# Mutating a minibinder against a ParE-like toxin

A tryptophan sits on a loop of our target, with lysines and arginines nearby. The target is a bacterial protein containing a ParE-like toxin domain, from a type II toxin-antitoxin system.

Target sequence: MKLVLKDEAVRRLKRIGARDKAKVKKKIYSLLTDPFQGKMLTGKLKDFRSVKAWPLRIIYTFDPVTRIVEIETIDYRGNVYKN

Starting minibinder, 94 residues: SLERAYDQAVDFLAELASEPESVDAESARRQAQALFGGRLSARALRLIDEFIEVVGEEAANPQPENSPAEIEYYDRGMAIMRRLERQARRELAQ

Folding the sequences together gives this model.
């Protein structure tokens, strides 16, 4: 099982405060144990999964053939993150 | 310390909200009272209870990812957390 962070996820992670960053990292590592735990998304994001390290959402994919967990982005939901 | 109690409360609430389907609101309220009941002000405890109620409502009413209702639960939780953080700042500034 391998972990890849996309550039967007790396940029987002750098802007997160230390408390939230620790929770996000812990949740990301848990995906290496169970990559199917995240909810499947719909609409434009239907190939993606989501897990929460509240107040943040982690969007990722898992390819069972390559066994790669790829973190696409880490974000606050909706317009709440505007500042 | 008061600051530590607030930090622990924020972490407690965030953990509940990260897995809302696992939350029993009455059990969470008892845990919060045991952990914070002699350590935080009555106003802080009311805000903690309000947050737990939102998570408990979400637990009782599961929503698809990104549905309008899921976003509303998130927005309500964020608003309460901001109020709790403001309360902490007021009390720690005294």
């Amino acid at each position: 099982m391998k972990l890849v962070l996309k550039d967007e996820a790396v940029r987002r992670l750098k802007r997160i405060g230390a408390r939230d960053k620790a929770k996000v990292k812990k949740k990301i590592y848990s995906l290496l144990t169970d990559p199917f735990q995240g909810k499947m998304l719909t609409g434009k994001l239907k190939d993606f999964r989501s897990v929460k390290a509240w107040p943040l959402r982690i969007i990722y994919t898992f390819d069972p053939v390559t066994r790669i967990v790829e973190i696409e982005t880490i974000d606050y939901r909706g317009n709440v993150y505007k500042n | 310390s008061l600051e530590r109690a607030y930090d622990q409360a924020v972490d407690f609430l965030a953990e509940l909200a990260s897995e809302p389907e696992s939350v029993d609101a009455e059990s969470a309220r008892r845990q919060a009272q045991a952990l914070f009941g002699g350590r935080l002000s009555a106003r802080a405890l009311r805000l903690i209870d309000e947050f737990i109620e939102v998570v408990g409502e979400e637990a009782a009413n599961p929503q698809p990812e990104n549905s309008p209702a899921e976003i509303e639960y998130y927005d309500r939780g964020m608003a309460i957390m901001r109020r709790l953080e403001r309360q902490a700042r007021r009390e720690l500034a005294q």

Every structure and binding effect here comes from computation rather than measurement.

At the start, binder residues A17, F51, Y74, M78 and M81 surround that tryptophan, W54. Acidic side chains in and just after binder helix 1 pair with target R19, K23 and K27, while binder E65 and E70 reach a second basic patch at K52, R57 and R77.

Each candidate is made from and compared with the template, the best design so far. Mutations carry forward only when a candidate becomes the template.

## D11M, E70K and I71V

This candidate ranks far worse. In the template, D11 on helix 1 pairs with target R19 and K23, and E70 on helix 4 with target K52 and R77, while I71 has no steady contact. The mutant cannot be placed reliably, plausibly because it loses both acids and points a lysine at positive charge.

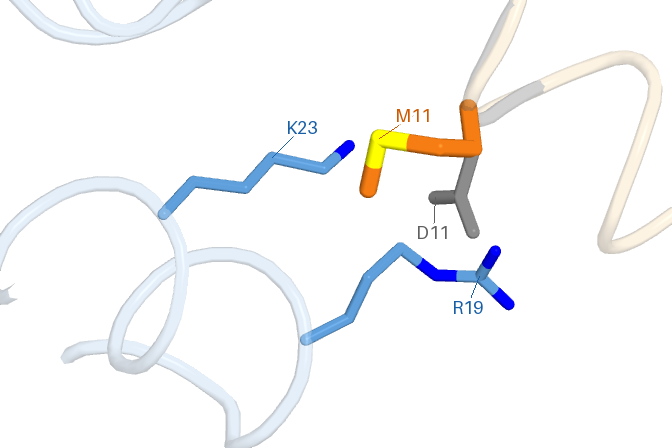
D11M overlaid on the template pose near target R19 and K23, with the old side chain gray, the new one orange and target residues blue. These views use one predicted model apiece and draw its polar contacts as dashes; the text goes by what most predictions agree on, which may be fewer bonds.

## M78K

M78K leaves the modelled interaction about the same. On helix 4, methionine touches target W54 and P55, and lysine keeps the W54 contact, probably through its long hydrocarbon stem. The template retains M78.

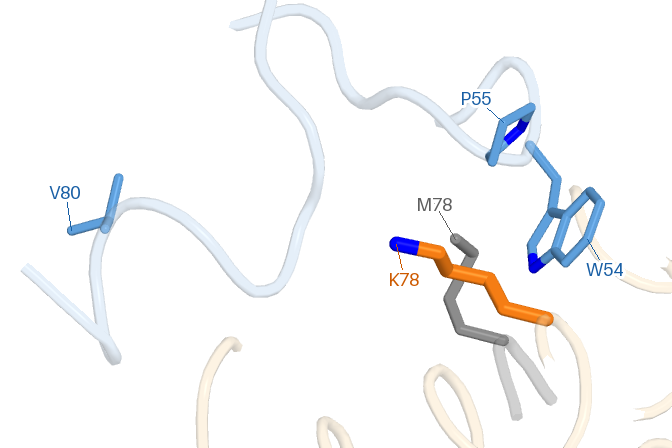
M78K beside target W54, P55 and V80.

## A17I, E19S and E70N

Together these bring a large predicted loss, with no dependable pose. Binder A17 on helix 1 originally rests against target W54, and loop residue E19 pairs with target K27. Neutralizing E19 and E70 may sacrifice salt bridges, and isoleucine may crowd the tryptophan.

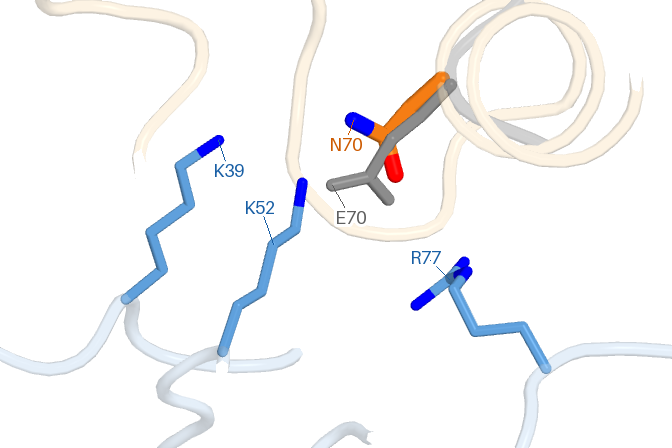
E70N overlaid on the template pose near target K39, K52 and R77.

## E65R, I71W and G77A

By the model, this candidate is far less likely to bind. The template's loop residue E65 hydrogen-bonds to target S50 and pairs with R57 and R77, so an arginine could be repelled. The new pose is uncertain, and the added bulk on helix 4 may also matter.

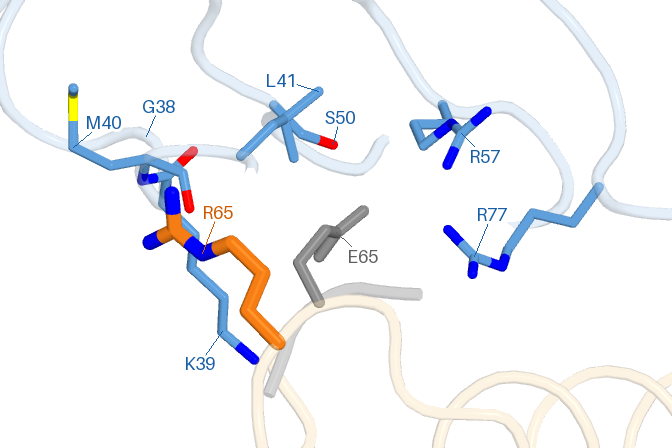
E65R overlaid on the template pose near target L41, S50, R57 and R77.

## N66D

N66D is computed to be favorable. The loop asparagine hydrogen-bonds to target R57, whereas aspartate forms salt bridges with both R57 and R77. It adds charge with almost no change in shape, which appears to suit these arginines. This becomes the template.

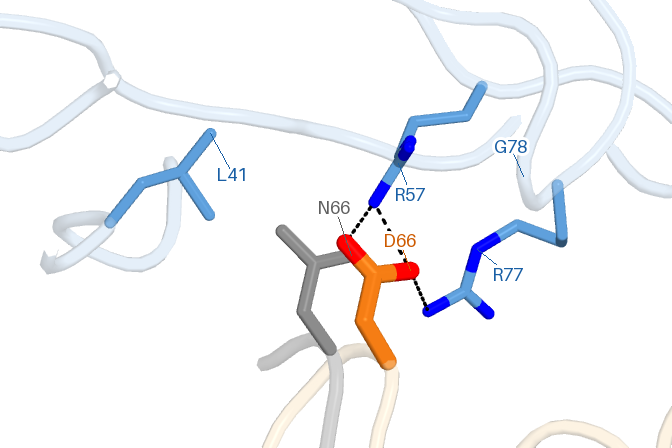
N66D beside target L41, R57, R77 and G78.

## E15D, G77T and R82N

The modelled interaction gets stronger, and all three carry forward. On helix 1, D15 gains a salt bridge with target K23. On helix 4, T77 lies against target W54 and hydrogen-bonds to it, where glycine hardly reached, and N82 finds the backbone of target N83. Any of these could contribute.

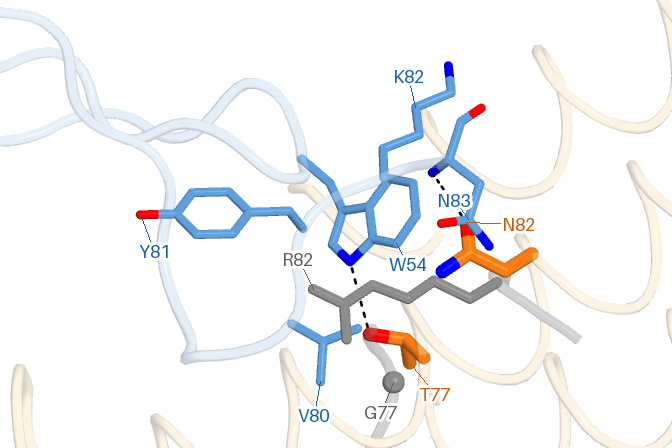
R82N and G77T with target W54, V80, Y81, K82 and N83.

## S18A, F51L and M78E

This combination ranks far worse and yields no trustworthy pose. All three original residues meet target W54: S18 on helix 1 bonds to its backbone, while F51 on helix 3 and M78 provide nonpolar contact. Losing a hydroxyl and a ring while adding charge probably disrupts that pocket.

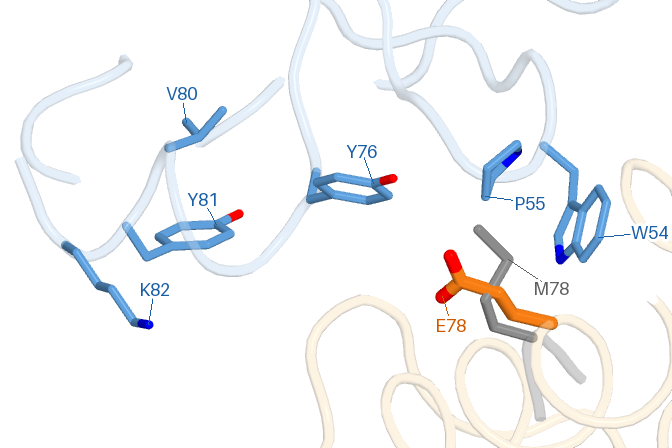
M78E with target W54, P55, Y76 and V80.

## A79V, E85L and R90K

These helix 4 mutations give a predicted gain and join the template. V79 reaches target V80, a nonpolar contact that alanine lacked. L85 gives up a salt bridge to target K82, and position 90 has no steady partner either way. Valine is a tempting explanation, but it is not tested alone.

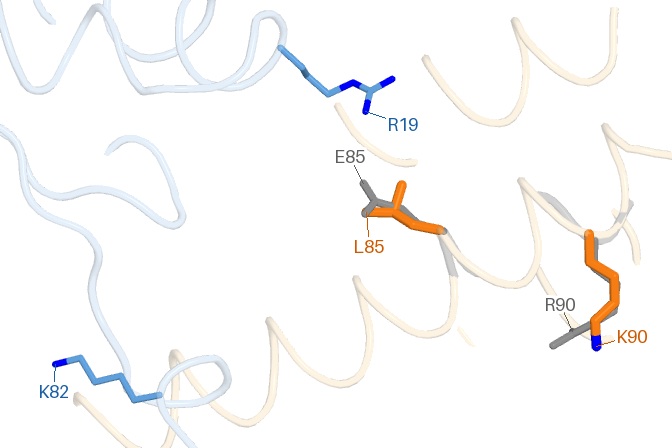
E85L and R90K with target R19 and K82.

## S18I

With S18I, the modelled interaction gets much weaker. Isoleucine touches target W54 but cannot replace serine's hydrogen bond to its backbone. Binder E19 also loses target K27, and M78 loses W54, suggesting that the bulkier residue unsettles the surrounding fit.

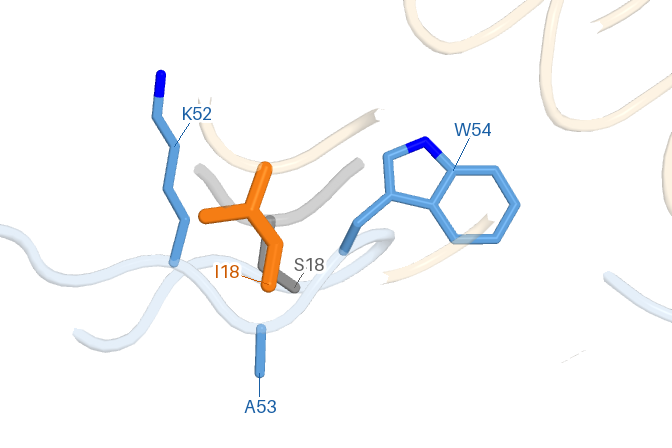
S18I beside target K52, A53 and W54.

## D15E, V79A and N82R

Restoring these three starting residues is computed to be unfavorable. Binder positions 15 and 11 both lose their salt bridges to target K23, and position 79 loses target V80. Position 82 only grazes the target either way, so the other two reversions seem likelier causes.

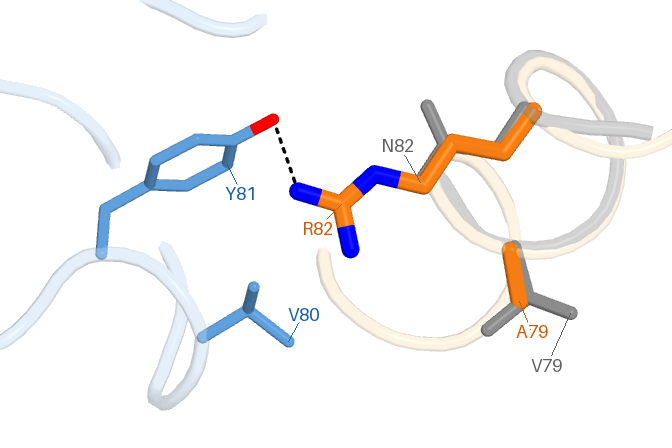
N82R and V79A beside target V80 and Y81.

## A14M, D66G and I71L

The predicted loss is large, and the binder's placement is unresolved. In the template, A14 on helix 1 fits against target K23 and W54, and I71 touches target G78. Methionine may be too big for that space, while glycine removes D66's arginine-pairing charge.

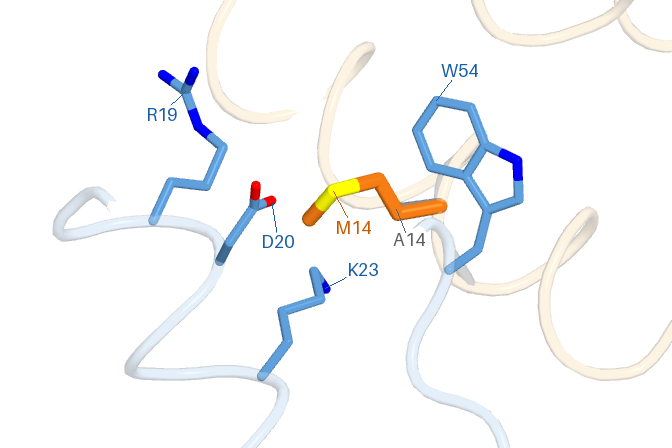
A14M overlaid on the template pose near target R19, D20, K23 and W54.

## A17L, E65Q and D66V

This candidate ranks worse and adopts a different pose. Binder position 17 leaves target W54 for K25, K26 and Y29, and neither Q65 nor V66 holds a steady contact. The loop's acids may help set the binder's orientation, though the larger leucine could also drive the shift.

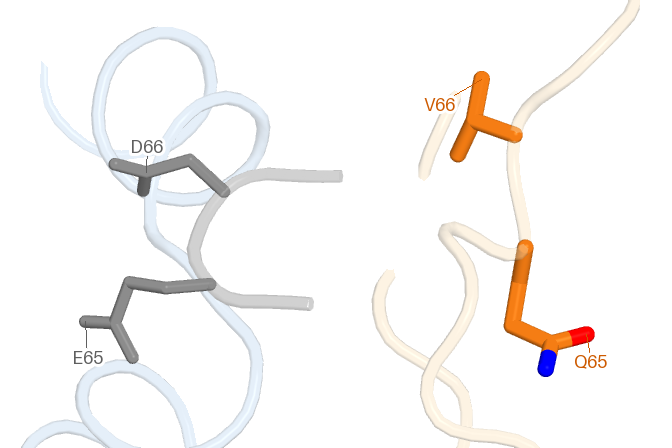
E65Q and D66V, with the template overlaid on the new pose and no target residue close enough to draw.

## D75F

D75F alone makes binding far less likely, by the model. The helix 4 aspartate nestles against target G78, N79 and V80, hydrogen-bonding to the backbone of the latter two. Phenylalanine's ring cannot make those bonds, which may explain why no convincing pose emerges.

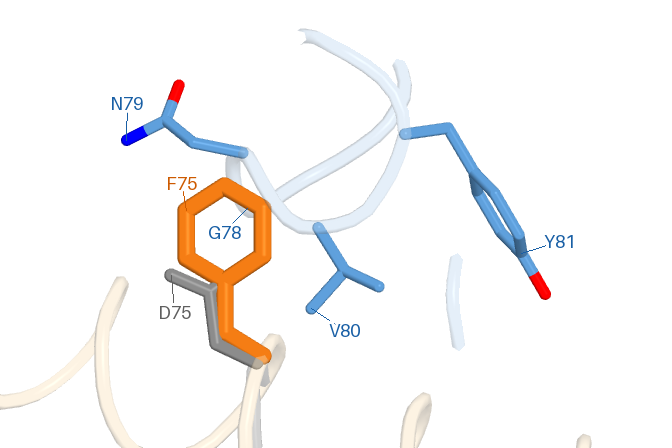
D75F overlaid on the template pose near target G78, N79, V80 and Y81.

## E70V

E70V is computed to be strongly unfavorable. Glutamate bridges target K52 and R77, while valine merely brushes K52. Binder E65 also loses its salt bridge to target R57, and D66 loses both arginines, so E70 seems to support the whole charged network.

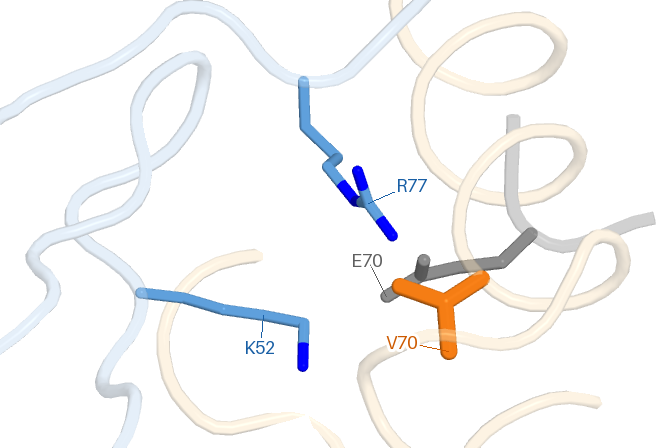
E70V beside target K52 and R77.

## D11F

The modelled interaction weakens with D11F. The ring still lies against target R19 and K23, but aspartate's salt bridges disappear, as does the one from binder D15 to K23. Nonpolar contact appears to be a poor substitute for charge here.

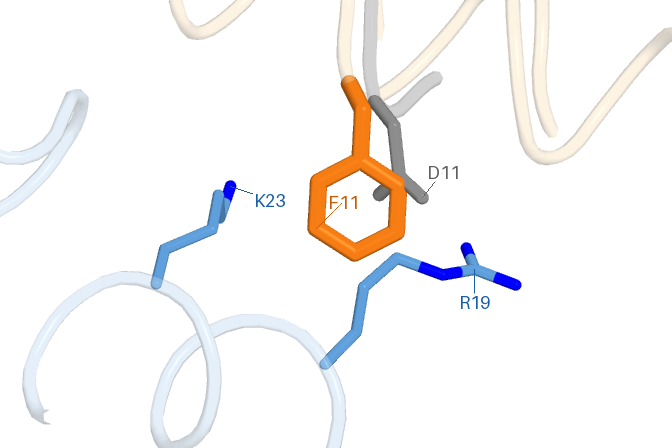
D11F beside target R19 and K23.

## S22R

S22R ranks about level with the template and is not kept. Neither side chain at this loop position steadily touches the target. New contacts elsewhere, with target K82 and N83, bring no clear benefit.

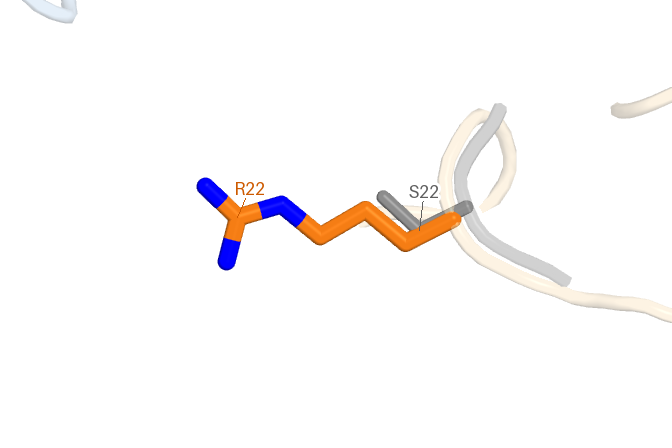
S22R, with no target residue close enough to draw.

## V23Y, D75E and T77Q

These produce a large predicted loss. Loop position 23 stays out of contact, and Q77 preserves threonine's interactions with target W54. E75, however, loses the backbone bonds to target N79 and V80, and the binder's acidic loop sheds some salt bridges. Glutamate's extra length is a likely culprit, though it is not isolated.

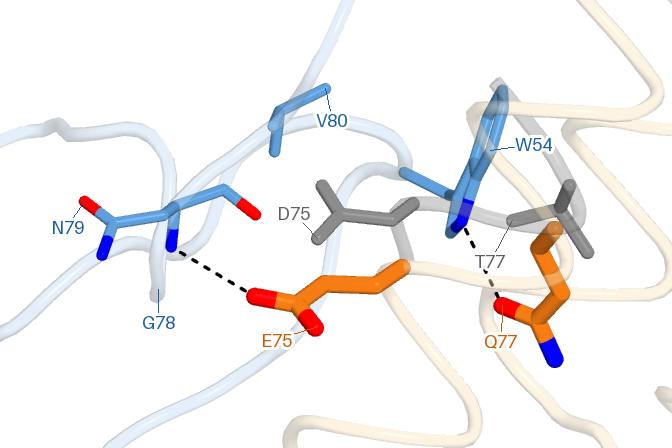
D75E and T77Q beside target W54, G78, N79 and V80.

## A14F, Y74W and D75V

This candidate ranks far worse, with no reliable structure to inspect. In the template, Y74 on helix 4 lies against target W54, P55 and R77. Enlarging both it and A14 may overfill the tryptophan pocket, while valine cannot supply D75's hydrogen bonds.

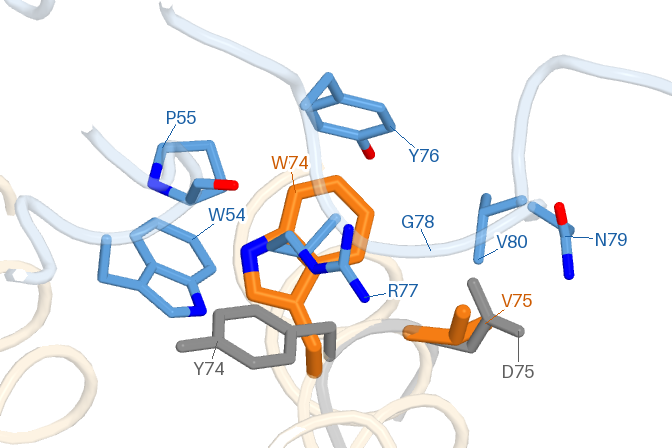
Y74W and D75V overlaid on the template pose near target W54, P55, R77, N79 and V80.

## The resulting design

The best design is the template formed by A79V, E85L and R90K, which also carries N66D, E15D, G77T and R82N. It ranks far better than the start, and its interface is predicted with confidence.

Final sequence: SLERAYDQAVDFLADLASEPESVDAESARRQAQALFGGRLSARALRLIDEFIEVVGEEAANPQPEDSPAEIEYYDRTMVIMNRLLRQARKELAQ

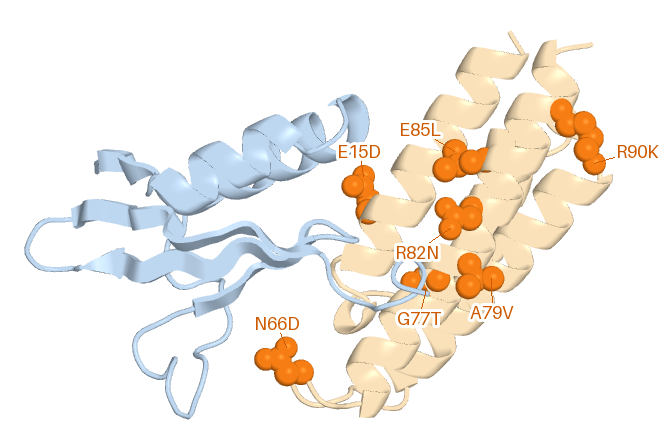
The final complex, with the target pale blue, the binder pale orange and side chains that differ from the start as orange spheres.

## What this target wants

The predictions favor a snug pocket around target W54, built from binder A14, A17, F51, Y74, T77, M78 and M81. Lysine is tolerated at 78, and valine at 79 adds a nonpolar contact with target V80.

They also favor acids facing both basic patches: binder D7, D11, D15 and E19 toward target R19, K23 and K27, and binder E65, D66 and E70 toward target K52, R57 and R77. Single mutations support this at 11, 66 and 70. Short polar side chains, binder S18 and D75, are preferred for hydrogen bonds to the target backbone.

By the model, the changes to avoid are neutralizing or reversing the interface acids and putting bulky hydrophobic residues at binder positions 18 or 75. Enlarging binder residues 14, 17 or 74 also looks risky, although that evidence comes only from combined mutations.